The nanobody covers a surface of helices and loops, rich in charged and polar side chains, on the RGS domain of chicken Regulator of G-protein signaling 4. All structures and effects on binding described here come from computation, not experiment.

Target sequence: SLENLIHHDRGLAAFRAFLKSEYSEENIEFWVSCEDYKKTKSPAKLSTKARKIYDEFISVQATKEVNLDSCTREKTSHNMLEPTLSCFDEAQRKIFTLMEKDSYRRFLKSPYLDLVS

Starting nanobody sequence: QVQLVESGGGVVQAGGSLRLSCAASGSDYRIYVMAWYRQAPGNVRRLVAAIKTSGGETNYEDSVRGRFTISRDNAENTVSLQMNSLKPEDTAIYYCNVMSYYTETLERYDSWGQGTQVTVSS

Folding the sequences together gives this model.
């Protein structure tokens, strides 16, 4: 499964390389950043870390914009008014589902799968 | 769906320049990569250059790096390829490619132009 793949060091590296070849590595980078964000222990750091992720991946001016629908993008923007540990959860879930339905299926048919074994 | 209109191909002497242009139109999509591919007779279609719509990051085939420049006009959804110092080995059909996704379903949709001939005579 995609979940098993990306929780394995070699699996994640292989999948990231595959996504880079398809110009969509931002999706896995966003997912990983959200996992790290949810490990934040200091409430004082939430706002700063959340803003960095939003500006890099979600904003209309993002340098690594991920493939999100307008509704999810708007909800995530609203969450930035008072960021919580869960503020990216919906966006992260949507991106995971996108990769699972699309990129992961092509990855399994690609030479990049050989890098996992 | 995305519709593509290509222009700018032709015949040029070695060392010369050409500028290819491709305009994308349509609705209900978001473009994330615009690219040019080329296909010489008897060969497979290969990437020449790509540009990401967010951040403007570019990628070039090694043989064209420094000679070709890909650029994008966001206002008109147009991608251009400026080809300088052309060589006979650049002779090929050049195809505009747009990688997009539907805004509601997020399904990927790749669109291809019909191709434009570039011929570089020695």
């Amino acid at each position: 499964s995609l979940e098993n793949l990306i929780h394995h060091d070699r699996g994640l590296a292989a999948f990231r390389a595959f996504l880079k070849s398809e110009y969509s590595e931002e999706n896995i980078e966003f997912w990983v950043s959200c996992e790290d964000y949810k490990k934040t222990k200091s409430p004082a750091k939430l706002s700063t870390k959340a803003r960095k992720i939003y500006d890099e991946f979600i904003s209309v001016q993002a340098t690594k914009e991920v493939n999100l629908d307008s509704c999810t993008r708007e909800k995530t923007s609203h969450n930035m008014l008072e960021p919580t540990l869960s503020c990216f959860d919906e966006a992260q879930r949507k991106i995971f589902t996108l990769m699972e339905k699309d990129s992961y299926r092509r990855f399994l048919k690609s030479p990049y799968l050989d890098l996992v074994s | 769906q995305v519709q593509l209109v290509e222009s700018g191909g032709g015949v040029v002497q070695a060392g010369g320049s050409l500028r290819l242009s491709c305009a994308a139109s349509g609705s209900d999509y978001r473009i994330y990569v615009m690219a040019w591919y080329r296909q010489a007779p008897g060969n497979v279609r290969r990437l020449v250059a790509a540009i990401k719509t967010s951040g403007g990051e570019t990628n070039y085939e090694d043989s064209v790096r420094g000679r070709f420049t890909i650029s994008r006009d966001n206002a008109e959804n147009t991608v251009s390829l400026q080809m300088n110092s052309l060589k006979p080995e650049d002779t090929a059909i050049y195809y505009c490619n747009v990688m997009s996704y539907y805004t509601e379903t997020l399904e990927r949709y790749d669109s291809w132009g019909q191709g434009t001939q570039v011929t570089v005579s020695s």

Numbering is sequential along each chain, not by an antibody scheme. Each trial mutates the current lead, initially the starting nanobody, which has no reliably modelled pose. Mutations carry forward only where stated.

Trial 1 makes Ala50Asp in CDR2, where the alanine has no assignable contacts. The mutant likely binds on par with the current lead. Asp50 packs against and hydrogen-bonds to target Tyr23, but the cost of partly burying a charge may offset that contact.

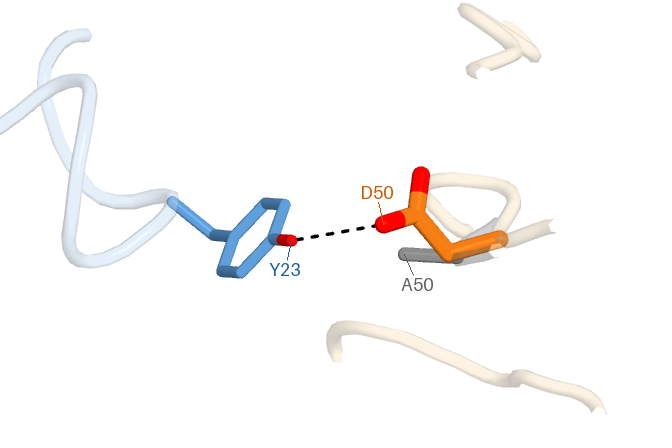
Ala50Asp beside Tyr23, with the old side chain gray, the new one orange and target residues blue. Each close-up shows one of several predicted models, with close polar atoms joined by dashes; the text counts only contacts that most of the models share.

Trial 2 combines Arg30Tyr and Val33Phe in CDR1, Ser54Lys in CDR2 and Thr103Tyr in CDR3, none of which has a defined contact beforehand. The mutant looks like a step backward in predicted binding. Its pose remains uncertain, so contacts cannot explain the decline.

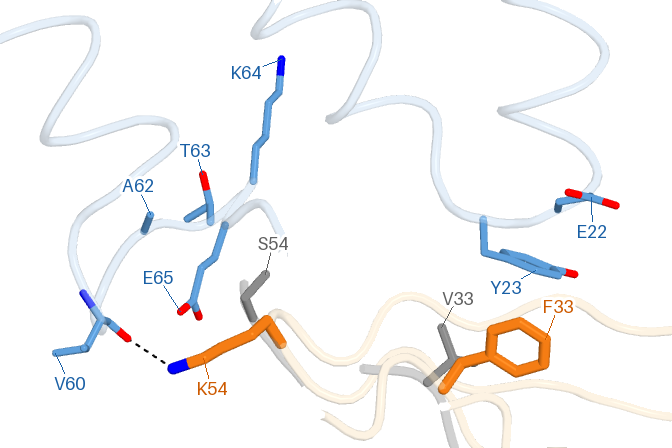
Ser54Lys and Val33Phe with target Glu22, Tyr23, Thr63 and Glu65.

Trial 3 makes Leu106Gly in CDR3, again without known prior contacts. Computed binding is much tighter, and the mutant becomes the current lead. A defined pose emerges, with Gly106 just brushing target Asn67, Asp69 and Leu98. Removing the side chain probably gives the loop the room or flexibility to settle against the target.

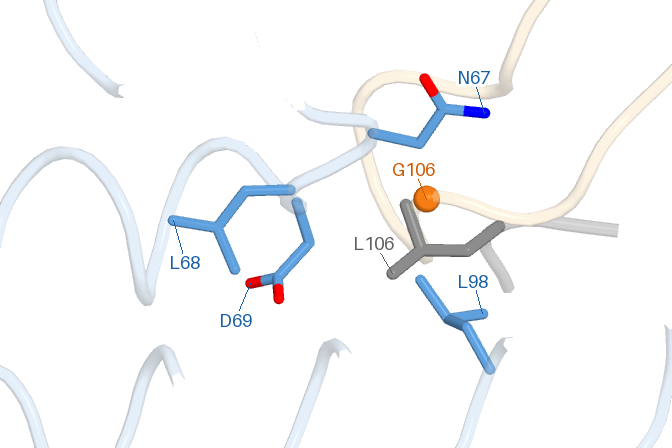
Leu106Gly with target Asn67, Leu68, Asp69 and Leu98.

Trial 4 combines Glu57Thr, Met99Gln, Tyr101Arg and Glu104Gln. Binder Glu57 lies near the like-charged target Glu25, Met99 packs on Tyr23, and Glu104 grazes Asp69. Binder Tyr101 hydrogen-bonds to target Glu65 and Arg73 and rests on Asn67. The set badly hurts predicted binding. No reliable pose remains, and losing the well-connected tyrosine is one plausible cause.

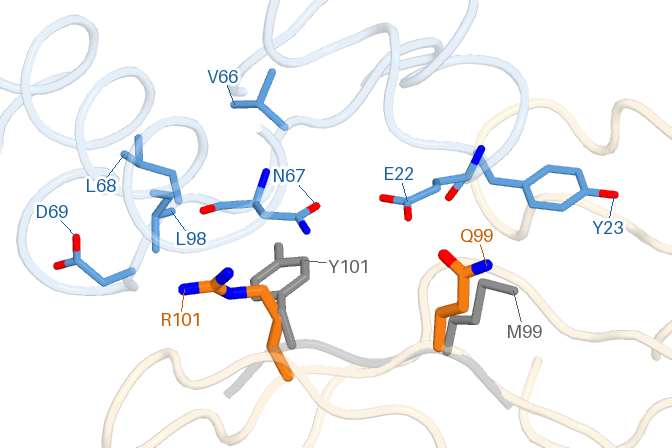
Tyr101Arg and Met99Gln, overlaid on the lead's pose, with target Tyr23, Asn67 and Asp69.

Trial 5 pairs Arg30Asn with Glu104Met. Binder Arg30 forms a salt bridge with target Glu65, while Glu104 only skims Asp69. The pair rates as a loss for predicted binding. Met104 keeps the marginal contact, but the shorter, neutral Asn30 makes no stable one, suggesting that the missing salt bridge matters.

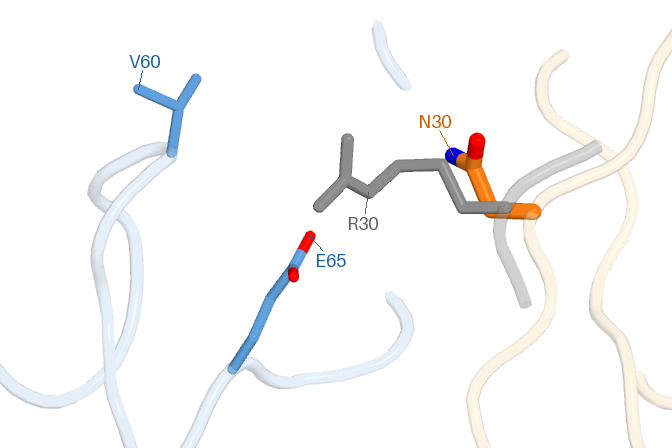
Arg30Asn with target Val60 and Glu65.

Trial 6 combines Tyr32Trp, Gly55Asn, Tyr101Ala and Glu107Arg. Binder Tyr101 bridges target Glu65 and Arg73. The other contacts are light: Tyr32 with target Tyr23 and Asn67, Gly55 with Thr63, and Glu107 with Leu98. With these mutations, the nanobody is expected to bind far more loosely. The pose becomes indeterminate. Alanine cannot supply the hydrogen bonds of Tyr101, though any of the changes could contribute.

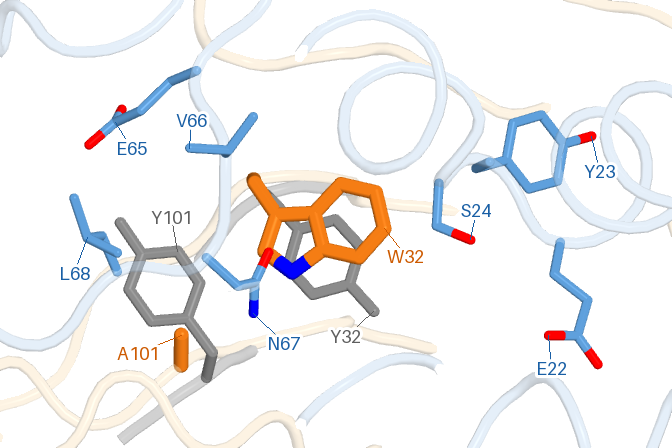
Tyr101Ala and Tyr32Trp with target Tyr23, Glu65 and Asn67.

Trial 7 makes Ser54Ala. The serine packs on target Thr63 and hydrogen-bonds to Glu65 and the Ala62 backbone. The mutant is likely about as good a binder as the current lead. Ala54 retains only the packing, so those hydrogen bonds appear dispensable, perhaps because water satisfies the same groups equally well.

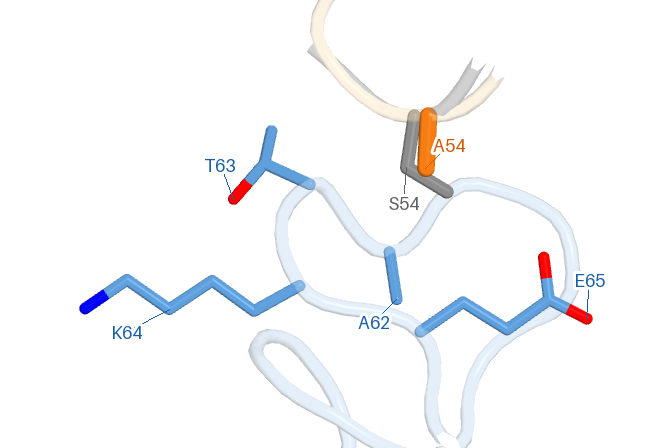
Ser54Ala with target Ala62, Thr63, Lys64 and Glu65.

Trial 8 combines Arg30His, Lys52His, Thr103His and Arg108Gln. Binder Arg30 pairs with target Glu65, Lys52 with Glu25 and Glu26, and Arg108 with Glu22, although it also lies near target Arg106. The binder's Thr103 backbone hydrogen-bonds to target Ser70. In the model, the mutant looks like a large step backward. It has no dependable pose, plausibly because mostly neutral side chains replace the positive charges facing these glutamates.

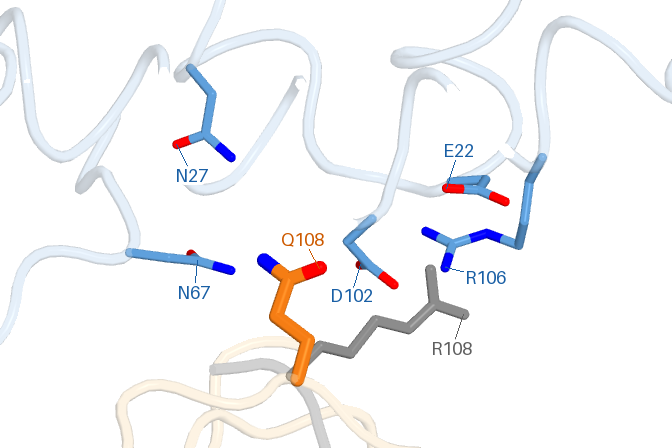
Arg108Gln, overlaid on the lead's pose, with target Glu22, Asp102 and Arg106.

Trial 9 pairs Ala50Val with Glu57Tyr in CDR2. Binder Ala50 packs on target Tyr23, and Glu57 sits near target Glu25. Computed binding is tighter, and both mutations enter the current lead. Val50 still packs on Tyr23, Tyr57 makes no steady contact, and binder Ser54 loses its bond to the Ala62 backbone. Fuller hydrophobic packing, relief of charge repulsion or both could account for the gain.

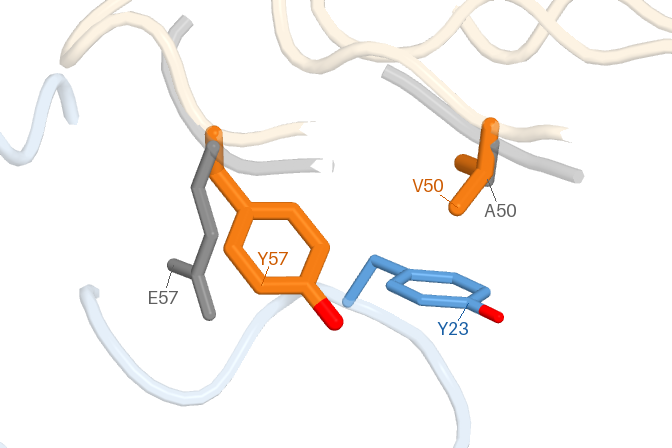
Ala50Val and Glu57Tyr with target Tyr23.

Trial 10 pairs Tyr32Asn with Ser54Thr. Binder Tyr32 lightly touches target Tyr23 and Asn67, and Ser54 packs on Thr63. The pair hurts predicted binding. Thr54 keeps its packing and adds a hydrogen bond to the Thr63 backbone, but Asn32 brushes only Asn67, and binder Lys52 loses its salt bridge to target Glu25. Those losses may outweigh the new bond.

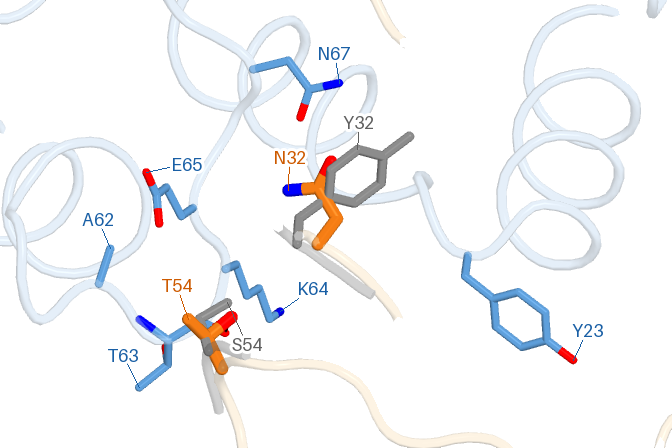
Ser54Thr and Tyr32Asn with target Tyr23, Thr63 and Asn67.

Trial 11 combines Arg30Glu, Gly55Asn, Thr105Ser and Arg108Leu. Binder Arg30 and Arg108 form salt bridges with target Glu65 and Glu22, each also lying near a target arginine. Binder Gly55 grazes target Ala62 and Thr63, and Thr105 grazes Asp69 and Leu98. The set counts as a heavy loss for predicted binding. No pose can be assigned. Both bridges are forfeited, and Glu30 would probably repel target Glu65.

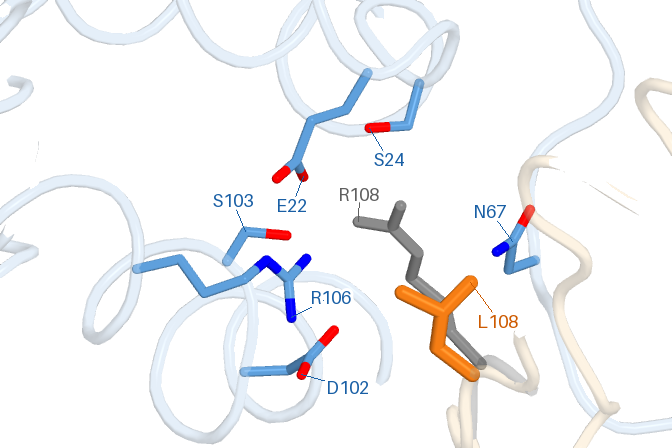
Arg108Leu, overlaid on the lead's pose, with target Glu22, Asp102, Ser103 and Arg106.

Trial 12 pairs Tyr32His with Tyr101Arg. Binder Tyr32 skims target Tyr23 and Asn67, while Tyr101 bonds to Glu65 and Arg73 and packs on Asn67. Carrying both, the nanobody is modelled to bind much more loosely. The pose shifts: His32 hydrogen-bonds to target Glu26 and the Tyr23 backbone, and Arg101 engages Ser24 and Asp102 while staying on Asn67. Binder Lys52 gains a bond to the Tyr23 backbone, but Thr103 loses its bonds to Ser70. The new polar contacts apparently cannot replace the original arrangement.

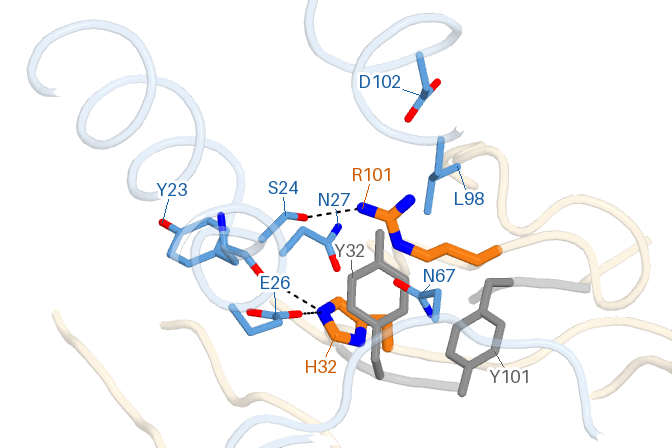
Tyr101Arg and Tyr32His with target Tyr23, Ser24, Glu26, Asn67 and Asp102.

Trial 13 makes Tyr32Val alone, replacing the ring that brushes target Tyr23 and Asn67. The mutant is likely a poorer binder than the current lead. Val32 grazes only Asn67, although binder Ser54 gains a bond to the Thr63 backbone. Valine may be too short to fill this space.

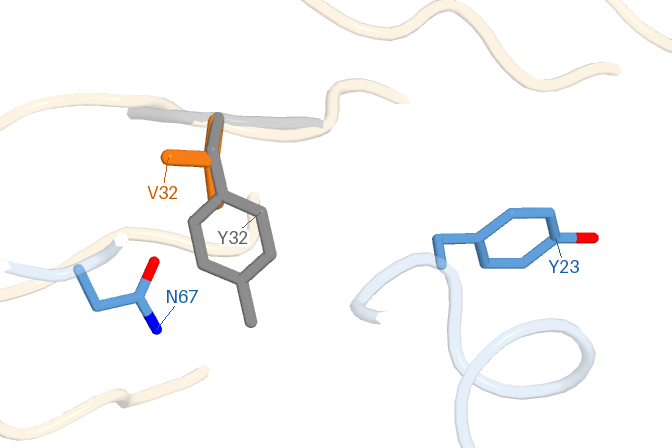
Tyr32Val with target Tyr23 and Asn67.

Trial 14 makes Gly55Ala, at a CDR2 residue in slight contact with target Ala62 and Thr63. The mutant looks like a major step backward in computed binding. Ala55 still brushes Thr63, so contacts do little to explain the drop. The loop may need a backbone conformation that only glycine adopts easily.

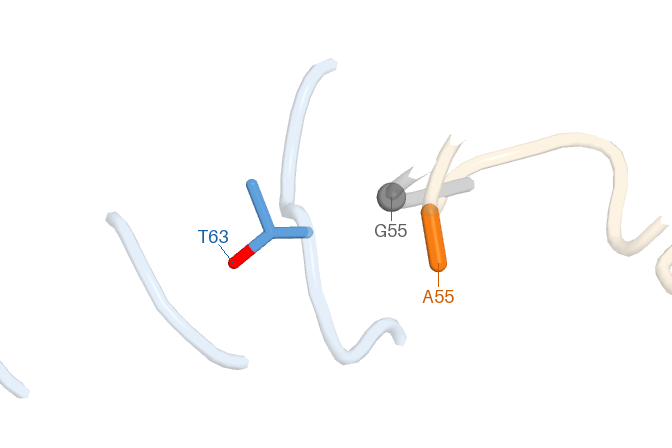
Gly55Ala with target Thr63.

Trial 15 combines Tyr32Leu, Ser54Ala, Thr103Leu and Asp110Glu. Binder Tyr32 grazes target Tyr23 and Asn67, Ser54 packs on Thr63, Thr103 bonds to Ser70 through its backbone, and Asp110 has no stable contact. Computed binding is much tighter, and all four mutations join the current lead.

Leu32 now packs on target Glu65, Ala54 stays on Thr63, Leu103 keeps the backbone-to-backbone bond with Ser70, and Glu110 still lacks a steady partner. Elsewhere in the binder, Tyr101 gains packing on Glu65, the Gly106 backbone bonds to Asn67, and Arg108 packs on Asn67, while Val33 leaves Tyr23. Closer seating around target Glu65 and Asn67 may explain the gain, which cannot be assigned to one mutation.

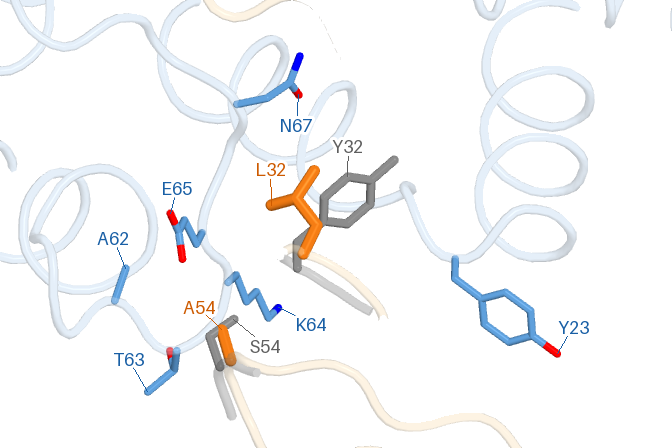
Ser54Ala and Tyr32Leu with target Tyr23, Thr63, Glu65 and Asn67.

Trial 16 pairs Arg30His with Gly106Val. Binder Arg30 engages target Glu65 and the Val60 backbone, and the Gly106 backbone bonds to Asn67. The pair severely hurts predicted binding. The pose is no longer defined. Histidine lacks arginine's reach and reliable charge, and valine may crowd CDR3 as the original leucine seems to.

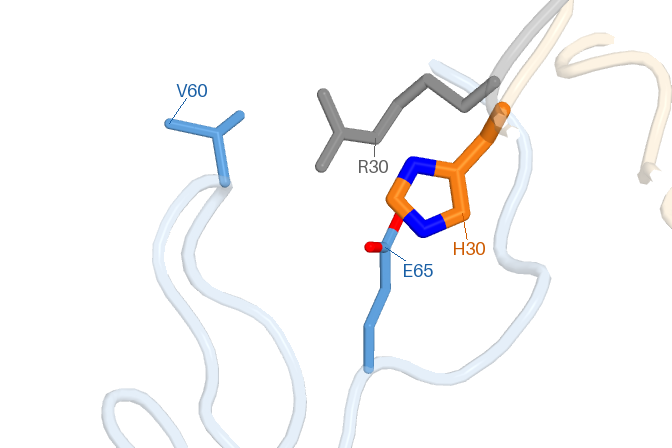
Arg30His, overlaid on the lead's pose, with target Val60 and Glu65.

Trial 17 makes the reversion Leu103Thr, where the leucine's backbone bonds to that of target Ser70. It rates as neutral for predicted binding. Thr103 keeps this bond and regains another to Ser70. The contact appears to depend on the main chain, making Leu103 an unlikely source of the gain in trial 15.

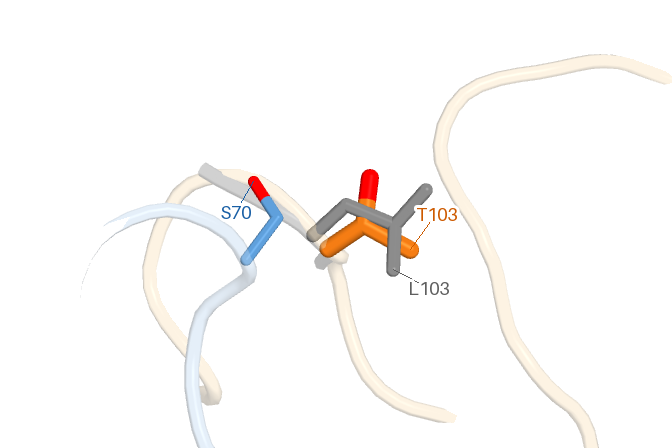
Leu103Thr with target Ser70.

Trial 18 combines Thr53Glu, Gly55Tyr, Gly106Val and Glu107Gln. Binder Thr53 and Gly55 skim target Glu65 and Thr63, respectively, Gly106 bonds to Asn67, and Glu107 packs and forms a salt bridge with Lys101. So altered, the nanobody is expected to bind far more loosely. No credible pose survives. Replacing both glycines, dropping a salt bridge and placing an acid near target Glu65 could each contribute.

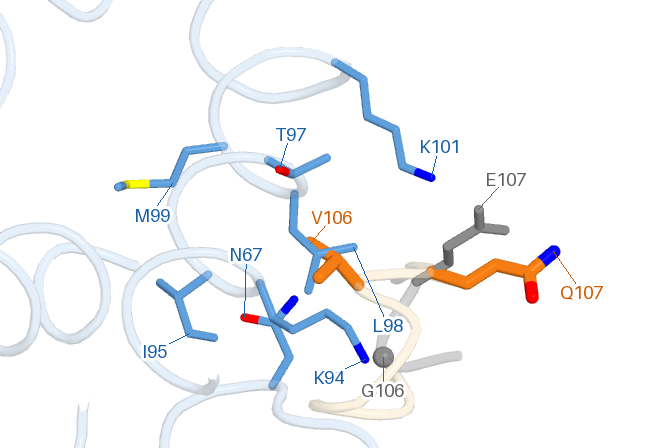
Gly106Val and Glu107Gln, overlaid on the lead's pose, with target Asn67, Leu98 and Lys101.

Trial 19 combines Arg30Lys, Asn59Gly, Tyr101Ser and Leu103Tyr. Binder Arg30 holds target Val60 and Glu65, Asn59 brushes Tyr23, Tyr101 contacts Glu65, Asn67 and Arg73, and Leu103 bonds to Ser70. The mutant is likely a much poorer binder than the current lead. Its pose is unresolved. Serine retains a hydroxyl but not tyrosine's reach or ring, a possible cause that this combination does not isolate.

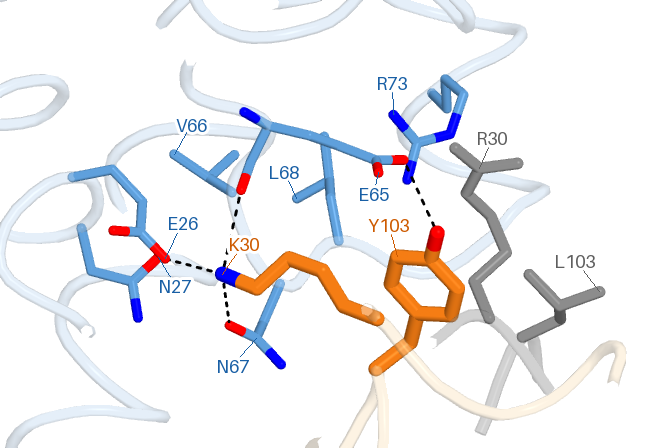
Arg30Lys and Leu103Tyr with target Glu65, Asn67 and Arg73.

The best design is the lead from trial 15, which carries Tyr32Leu, Ala50Val, Ser54Ala, Glu57Tyr, Thr103Leu, Leu106Gly and Asp110Glu. It has a confidently modelled interface and is predicted to bind far better than the starting nanobody.

Final nanobody sequence: QVQLVESGGGVVQAGGSLRLSCAASGSDYRILVMAWYRQAPGNVRRLVAVIKTAGGYTNYEDSVRGRFTISRDNAENTVSLQMNSLKPEDTAIYYCNVMSYYLETGERYESWGQGTQVTVSS

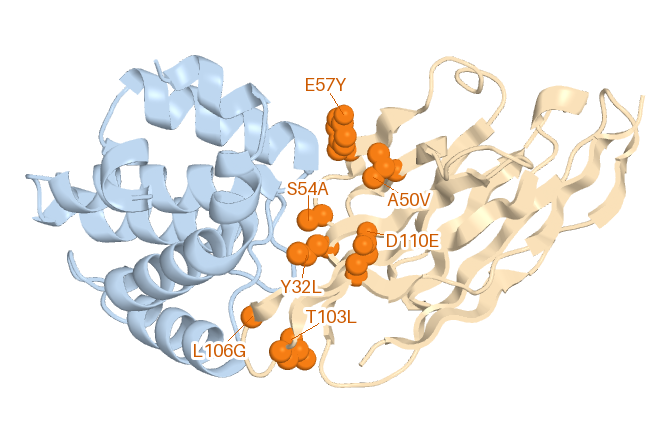
The final complex, with the target pale blue, the binder pale orange and side chains that differ from the start as orange spheres.

The predictions favor a binder centred on the target loop containing Glu65 and Asn67. Binder Arg30 supplies a long cationic side chain for Glu65, Leu32 packs against it, and Tyr101 combines ring packing with hydrogen bonds to Glu65 and Arg73. Complementary charges surround this core: binder Lys52 meets target Glu25 and Glu26, Arg108 meets Asp102, and Glu107 meets Lys101. Hydrophobic or aromatic side chains at binder positions 50 and 57 suit target Tyr23. Position 54 accepts serine or alanine against Thr63, and position 103 accepts threonine or leucine, since its backbone makes the contact with Ser70.

The clearest single-mutation evidence favors glycine at binder positions 55 and 106, and disfavors valine at 32. The predictions also argue against replacing Arg30 or Tyr101 and against stripping positive charge from the face that meets the target's acidic residues, although those changes appear only in combination with others.